Mutating an antibody against a bacterial DUF3173 protein

A lone phenylalanine stands out on one helix of this target, a bacterial DUF3173 domain-containing protein. It is the only aromatic residue in a site rich in lysine and arginine. Our binder is an antibody Fv, and both the complexes and the binding outcomes below are computed, not measured.

Target: MITVTKKDLIALGYGTSFAADIIREAKKLMISKGHTYYQSRKLDRVPREAVEELLGIRFQDGQAECTSCTPM

Starting antibody: VH: QVQLQESGPGLVKPSETLSLTCSISGVSISDYFWSWIRQSPGKGLEWIGYIDDDGDTDYNPSLKSRLTISVDTSKNQFSLKITSVTAADTAVYYCASIDGGDPDESEYWGQGTPVTVSS VL: EIVLTQSPATLSVSPGGRASLSCRASQSILIFLSWYQQKPGQAPRLVIYGASRRATDISPRFSGSRSGTDFNLTISRMQSGDFAVYFCQQRYGDGSTFGQGTKLEIK

In silico complex, binder last:
Amino acid sequence: MITVTKKDLIALGYGTSFAADIIREAKKLMISKGHTYYQSRKLDRVPREAVEELLGIRFQDGQAECTSCTPM
Amino acid sequence: QVQLQESGPGLVKPSETLSLTCSISGVSISDYFWSWIRQSPGKGLEWIGYIDDDGDTDYNPSLKSRLTISVDTSKNQFSLKITSVTAADTAVYYCASIDGGDPDESEYWGQGTPVTVSS
Amino acid sequence: EIVLTQSPATLSVSPGGRASLSCRASQSILIFLSWYQQKPGQAPRLVIYGASRRATDISPRFSGSRSGTDFNLTISRMQSGDFAVYFCQQRYGDGSTFGQGTKLEIK
């Protein structure tokens, strides 16, 4: 499973606060699907698929790309 | 347990630099992301900027050319500087924590410190 | 800039009543909207994040919802401590903006 961190999102051009919110909401999405592993405070990464579902985008293999986001 | 406290001069002359410090206790500054927010007289809230544990920043575009936010891990503090201030910068300034990845974590806010820009 | 328009500016509700506060975003912000409560002389307090998720220690009487770019905060069985000013905040993309606030006062 390919994972995404806040730092990965920042490197792709997301702002720091938005990257953090994306990770927070992706954890909640995984928890809602029964994956209680994502309740950990220390966990800094989420599945790529969770971020894609949350944002309505598809990442390229080895990349993250937002189709509904624009840099501000 | 977690406490944030703003400090700095309450009066700043026009064209000078506003400088504030947020002192943090109860957690390590390296474990959270941090922001400054201000509230103008009459209830307007305005986000100023954001800093992560690596020093990467996001600034409000309308203020970006005059802003610096920085972190001092040795003192468990982060700071705000706004250059070339005018009366429009008069506000109550808050520091706050912003959690980056823990769905059960609270936001912590300082009590706010008023800053007046006046001759 | 993403503008958040709150309505009404002031809402009067009897104790025990139900309040519904509106926040409309000028463009899509997905679910990246928070609600804050602020009492006089105090810092804002996070009530709802992610459009609909209650912050830690917030009563289940508080509920958030979203329909497209329209967001609502609902407070059931109003108590004395619920009368305050409420702000919405978006954190979509780079930066953040707040609404102007809705004052929720005793009828």

Numbering runs sequentially along each chain rather than following an antibody scheme. Each variant is built on and compared with the template, the best design so far.

1. Heavy-chain Y50L alters a contact with target T16 and S17. Light-chain F32L replaces a ring nestled among target F18, D21, I22, L54 and L55, and light-chain R53K changes a salt-bridge partner of target E25. The variant scores far below the template. No reliable pose emerges, so contacts cannot explain the result, though losing aromatic bulk may contribute.

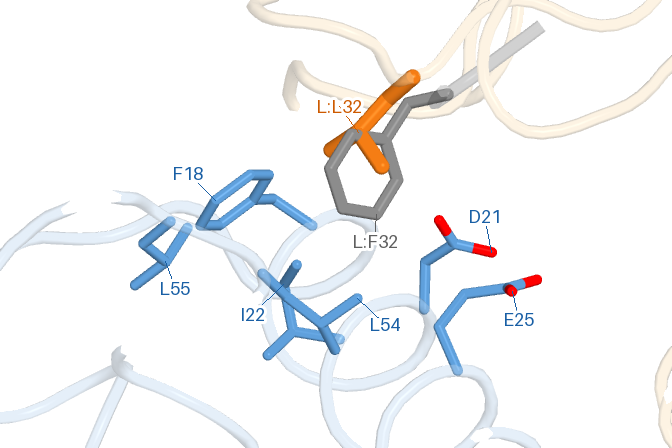
Light-chain F32L near target F18, I22 and L55, with the old side chain gray, the new one orange and target residues blue. In every panel, a dashed line is a polar contact in that particular model; the text follows the consensus of the predictions, so the two can differ.

2. Light-chain Q27L changes a residue with no lasting target contact, and light-chain R53W replaces the arginine that pairs with target E25 and leans on K28. This is a better predicted binder and becomes the template. The tryptophan hydrogen-bonds to E25 and still rests on K28, while the leucine stays off the interface. Removing a positive charge beside K28 may help, but contacts shift elsewhere too.

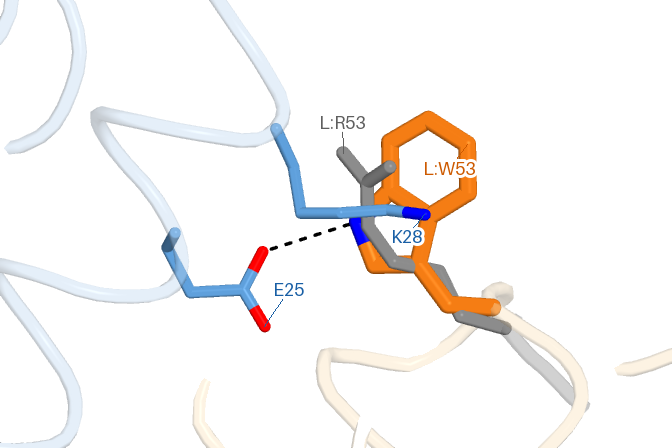
Light-chain R53W beside target E25 and K28.

3. Heavy-chain E105D shortens an acid paired with target R24, and light-chain Y49E replaces a framework tyrosine lying against that same arginine. The variant outperforms the template in silico, and both mutations are kept. The aspartate pairs with target R41, while the glutamate bridges to R24 and K28. Better charge matching plausibly outweighs having target E25 nearby.

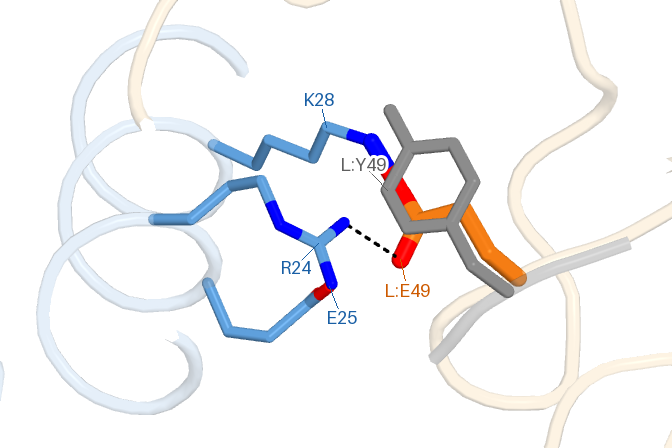
Light-chain Y49E with target R24, E25 and K28.

4. Heavy-chain Y32E and D102H change residues that lie against target R41, the tyrosine also hydrogen-bonding to it. The result is expected to be a weaker binder. The glutamate forms a salt bridge with R41 and the histidine rests against it. The new ion pair apparently cannot repay the loss of the ring, the aspartate or both.

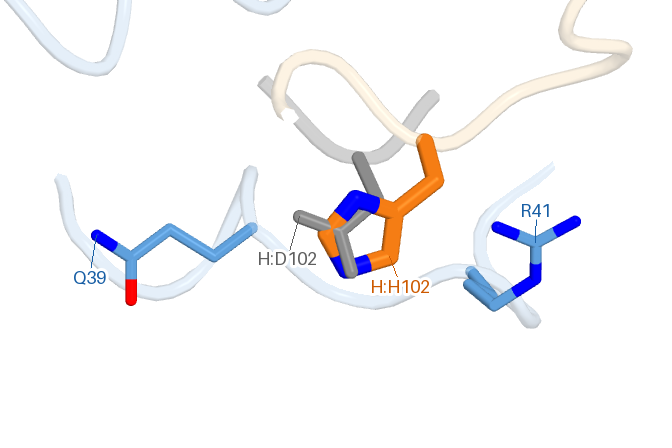
Heavy-chain D102H near target Q39 and R41.

5. Heavy-chain D99A removes an acid that grazes target R24, and light-chain E49D shortens the partner of R24 and K28. Predicted binding is about level, so the template stays. The alanine settles against R24, and the aspartate keeps both salt bridges, suggesting that charge matters more than length at light-chain 49.

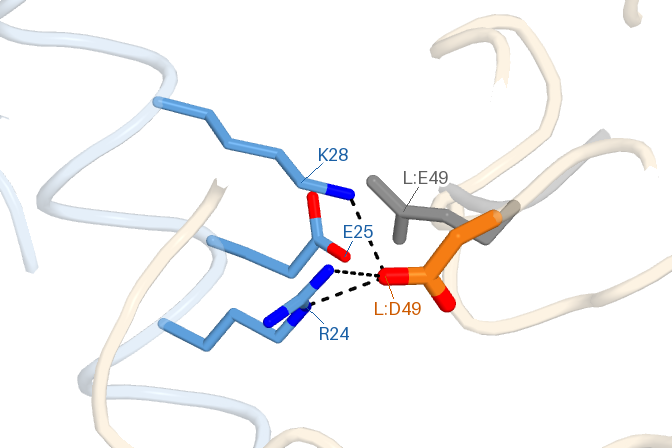
Light-chain E49D with target R24, E25 and K28.

6. Heavy-chain I98V trims a residue brushing target D21, and heavy-chain P103Y replaces a CDR-H3 proline set against target K28, I31 and Q39. Light-chain E49Y swaps the acid facing R24 and K28 back to tyrosine. The variant badly underperforms in silico. The valine loses contact, the heavy-chain tyrosine lies on target R41 instead, and the light-chain tyrosine touches R24 and K28 without salt bridges. Lost charge pairing or a reshaped loop could be responsible.

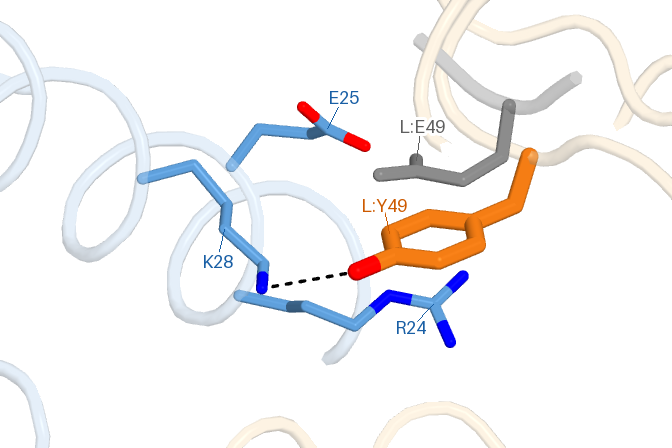
Light-chain E49Y against target R24, E25 and K28.

7. Light-chain E49Y, again replacing the partner of target R24 and K28, now comes with light-chain I31M and Y92F. The old isoleucine touches target E25 and L54, and the tyrosine at 92 touches F18. This is a much poorer predicted binder. The phenylalanine keeps F18, but the methionine loses L54 and the new tyrosine only rests on R24. The missing salt bridges are again a suspect.

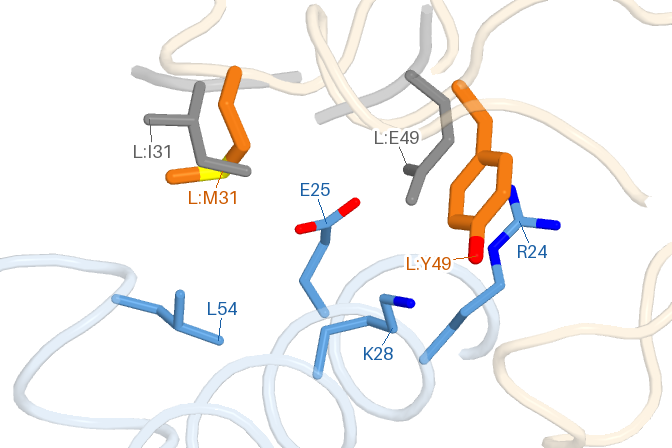
Light-chain E49Y and I31M near target R24, E25, K28 and L54.

8. Heavy-chain D56S and D58Y replace CDR-H2 aspartates that touch target T16, the latter also hydrogen-bonding to the backbone and side chain of S17. The pair scores far below the template. The serine loses contact, and the tyrosine lies on T16 without those hydrogen bonds. A small acid probably suits this helix start, where backbone NH groups are exposed.

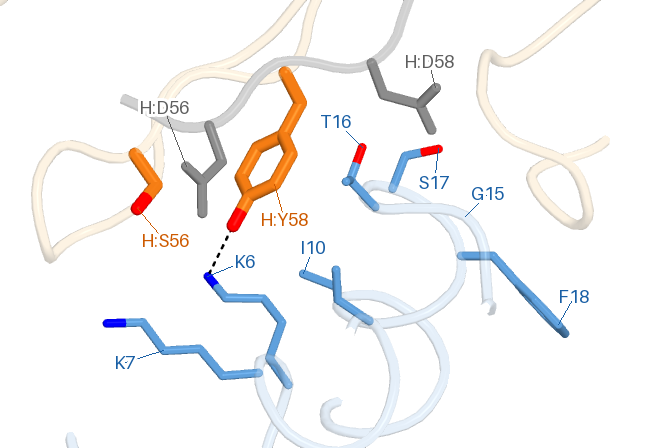
Heavy-chain D58Y and D56S near target G15, T16 and S17.

9. Heavy-chain Y32W enlarges the ring that hydrogen-bonds to target R41, and heavy-chain D56T changes a neighbor of target T16. A much weaker binder is predicted. Both new residues keep their neighbors, but the hydrogen bond disappears and an acid is lost near target K7. Either could matter, though the contacts hardly explain so large a drop.

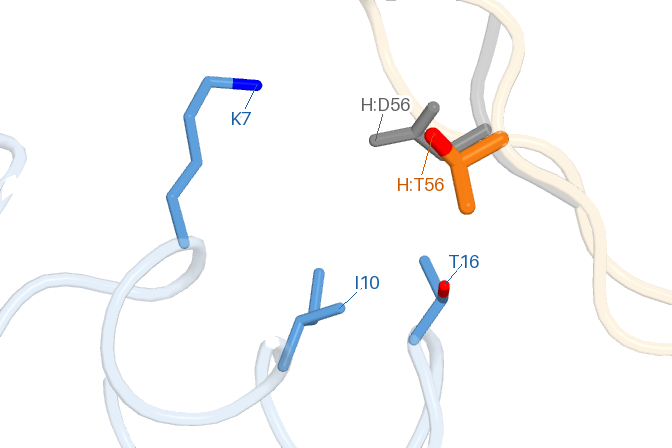
Heavy-chain D56T near target K7, I10 and T16.

10. Light-chain R91V replaces an arginine that pairs with target D21 while sitting close to the like-charged R24. Light-chain G93Q adds a side chain where glycine skims target F18. In silico, the variant underperforms by a wide margin. The valine touches D21 and the glutamine reaches F18, but the salt bridge is gone, as is light-chain packing on target L54. The ion pair may have been worth the nearby repulsion.

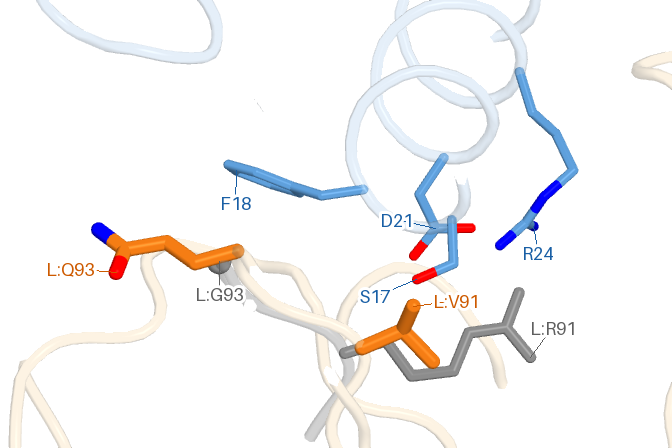
Light-chain R91V and G93Q with target F18, D21 and R24.

11. Heavy-chain D54S removes a salt-bridge partner of target K7, and light-chain Y92F takes the hydroxyl off a ring touching target F18. The variant scores about even with the template and is not adopted. The serine makes no lasting contact, while the phenylalanine stays on F18. Both the K7 bridge and the hydroxyl appear dispensable.

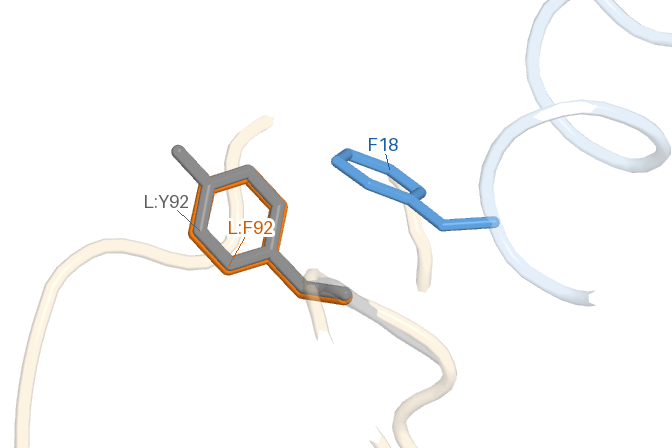
Light-chain Y92F beside target F18.

12. Heavy-chain D53Y replaces an acid paired with target K6, heavy-chain D58Q changes the hydrogen-bond partner of target S17, and light-chain E49D shortens the acid facing R24 and K28. This is expected to be a far weaker binder. The tyrosine and glutamine only graze their old partners, and heavy-chain D52 also lets go of K6. Since E49D keeps its bridges and was tolerated in variant 5, the heavy-chain mutations are the likelier cause.

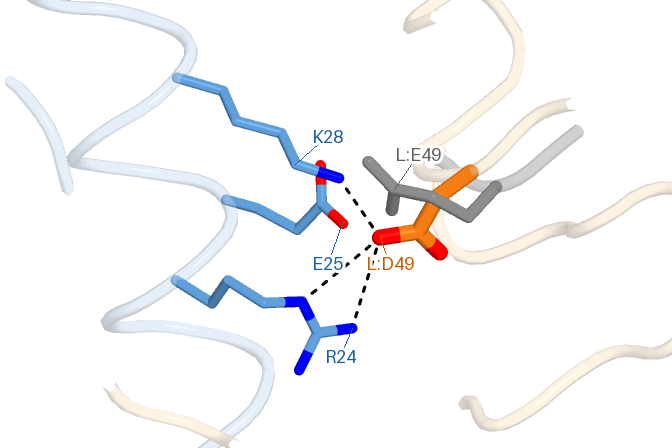
Light-chain E49D facing target R24, E25 and K28.

13. Light-chain L30I reshapes a contact with target L55, and light-chain F32L replaces the ring spanning target F18, D21, I22, E25, L54 and L55. The variant scores far below the template. The isoleucine merely brushes L54, and the leucine retains only F18 and E25. This hydrophobic patch seems to need fuller coverage than the pair provides.

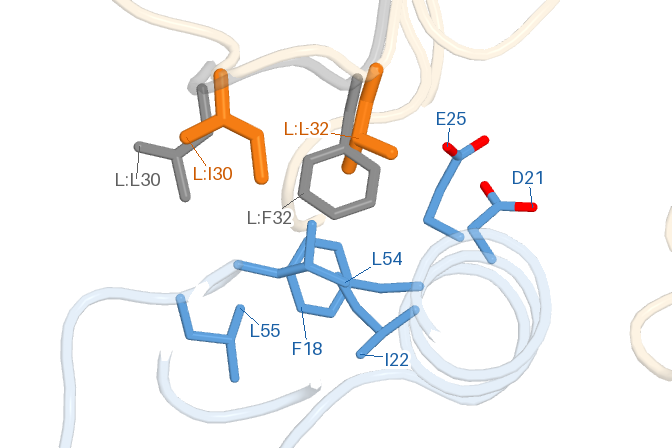
Light-chain F32L and L30I near target F18, I22, L54 and L55.

14. Heavy-chain D54H changes the partner of target K7, and light-chain G50Y puts a ring where glycine just reaches target E25. The result is a far poorer predicted binder, with no dependable pose to inspect. Losing the K7 bridge was tolerated in variant 11, so crowding by the tyrosine is a reasonable guess.

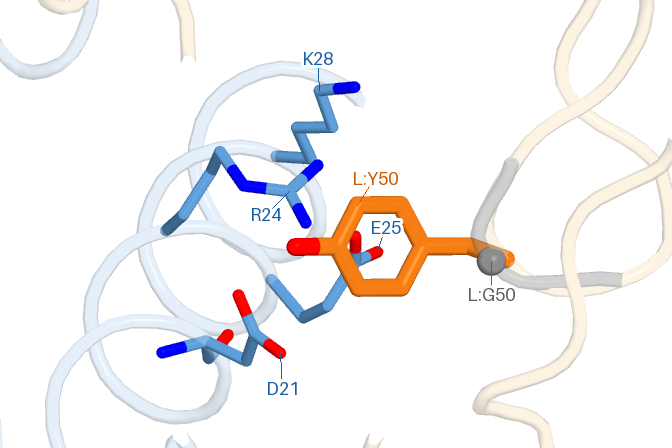
Light-chain G50Y, laid onto the template's pose, near target D21, R24, E25 and K28.

15. Heavy-chain F33D replaces a ring resting on target A20. Light-chain W53R restores arginine where tryptophan leans on target K28, and light-chain Y92F alters the contact with F18. The variant outperforms the template in silico and takes its place. The aspartate lightly touches target K6, A20 and R24, the arginine regains its E25 bridge, and F18 stays covered. Heavy-chain Y50 now reaches K6 and A20, and heavy-chain D99 pairs with K28. Light-chain E49, absent in variant 2, may make arginine more welcome beside K28, though no mutation is tested alone.

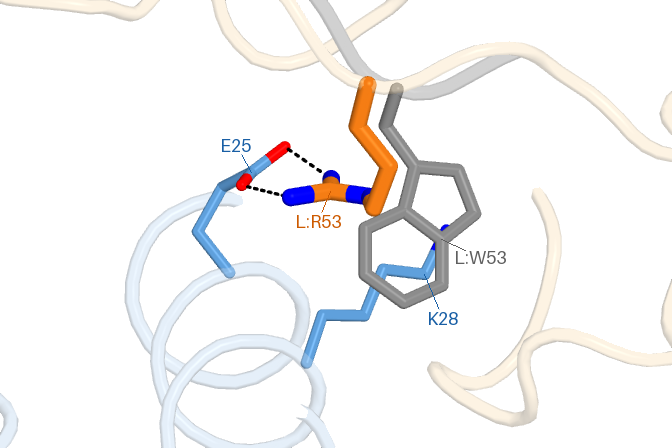
Light-chain W53R beside target E25 and K28.

16. Heavy-chain D31E lengthens the partner of target K42. Light-chain I31P replaces a contact with target E25 and L54, and light-chain F32Y adds a hydroxyl to the ring among F18, D21, I22, E25 and L55. Predicted binding is much weaker. The glutamate switches to target R41 and the proline loses contact. The tyrosine hydrogen-bonds to the L54 backbone but leaves F18, D21 and L55, so disturbed hydrophobic packing is a likely cost.

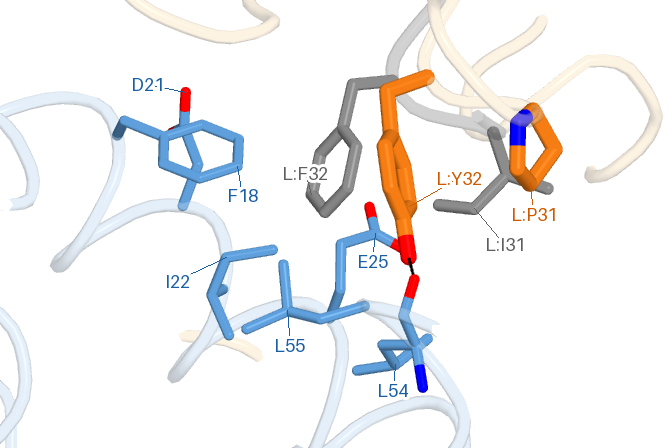
Light-chain F32Y and I31P near target F18, I22, L54 and L55.

Variant 15 is the best design and scores far above the starting antibody. It carries heavy-chain F33D and E105D with light-chain Q27L, Y49E and Y92F.

Final antibody: VH: QVQLQESGPGLVKPSETLSLTCSISGVSISDYDWSWIRQSPGKGLEWIGYIDDDGDTDYNPSLKSRLTISVDTSKNQFSLKITSVTAADTAVYYCASIDGGDPDDSEYWGQGTPVTVSS VL: EIVLTQSPATLSVSPGGRASLSCRASLSILIFLSWYQQKPGQAPRLVIEGASRRATDISPRFSGSRSGTDFNLTISRMQSGDFAVYFCQQRFGDGSTFGQGTKLEIK

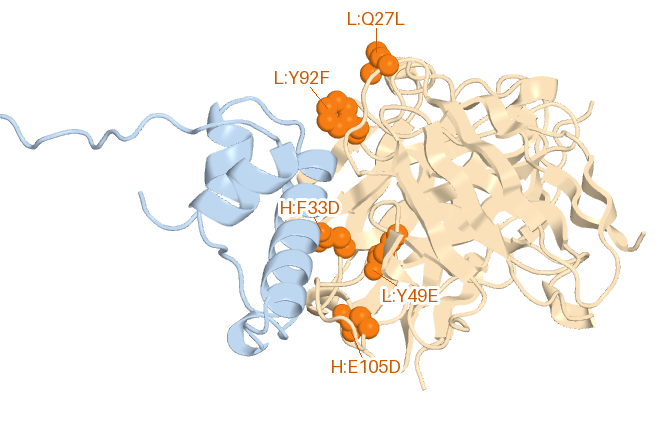
The whole final complex, with the target pale blue, the binder pale orange and side chains that differ from the start as orange spheres.

So what does this target want? Mutations always came in groups, so single positions are judged by inference. The predictions favor a close hydrophobic fit over target F18, I22, L54 and L55, supplied by light-chain L30, I31 and F32 and an aromatic ring at light-chain 92.

Around that patch, they favor matched charges: an acid at light-chain 49 for target K28, heavy-chain aspartates at 52 and 105 for target K6 and R41, and light-chain arginines at 91 and 53 for target D21 and E25, although tryptophan also served at 53. Heavy-chain D58 supplies hydrogen bonds at target T16 and S17, and heavy-chain Y32 does so at R41.

The predictions disfavor variants that replace light-chain F32 or R91, return light-chain 49 to tyrosine, add bulk at light-chain G50, or give up heavy-chain Y32, D56, D58 or P103.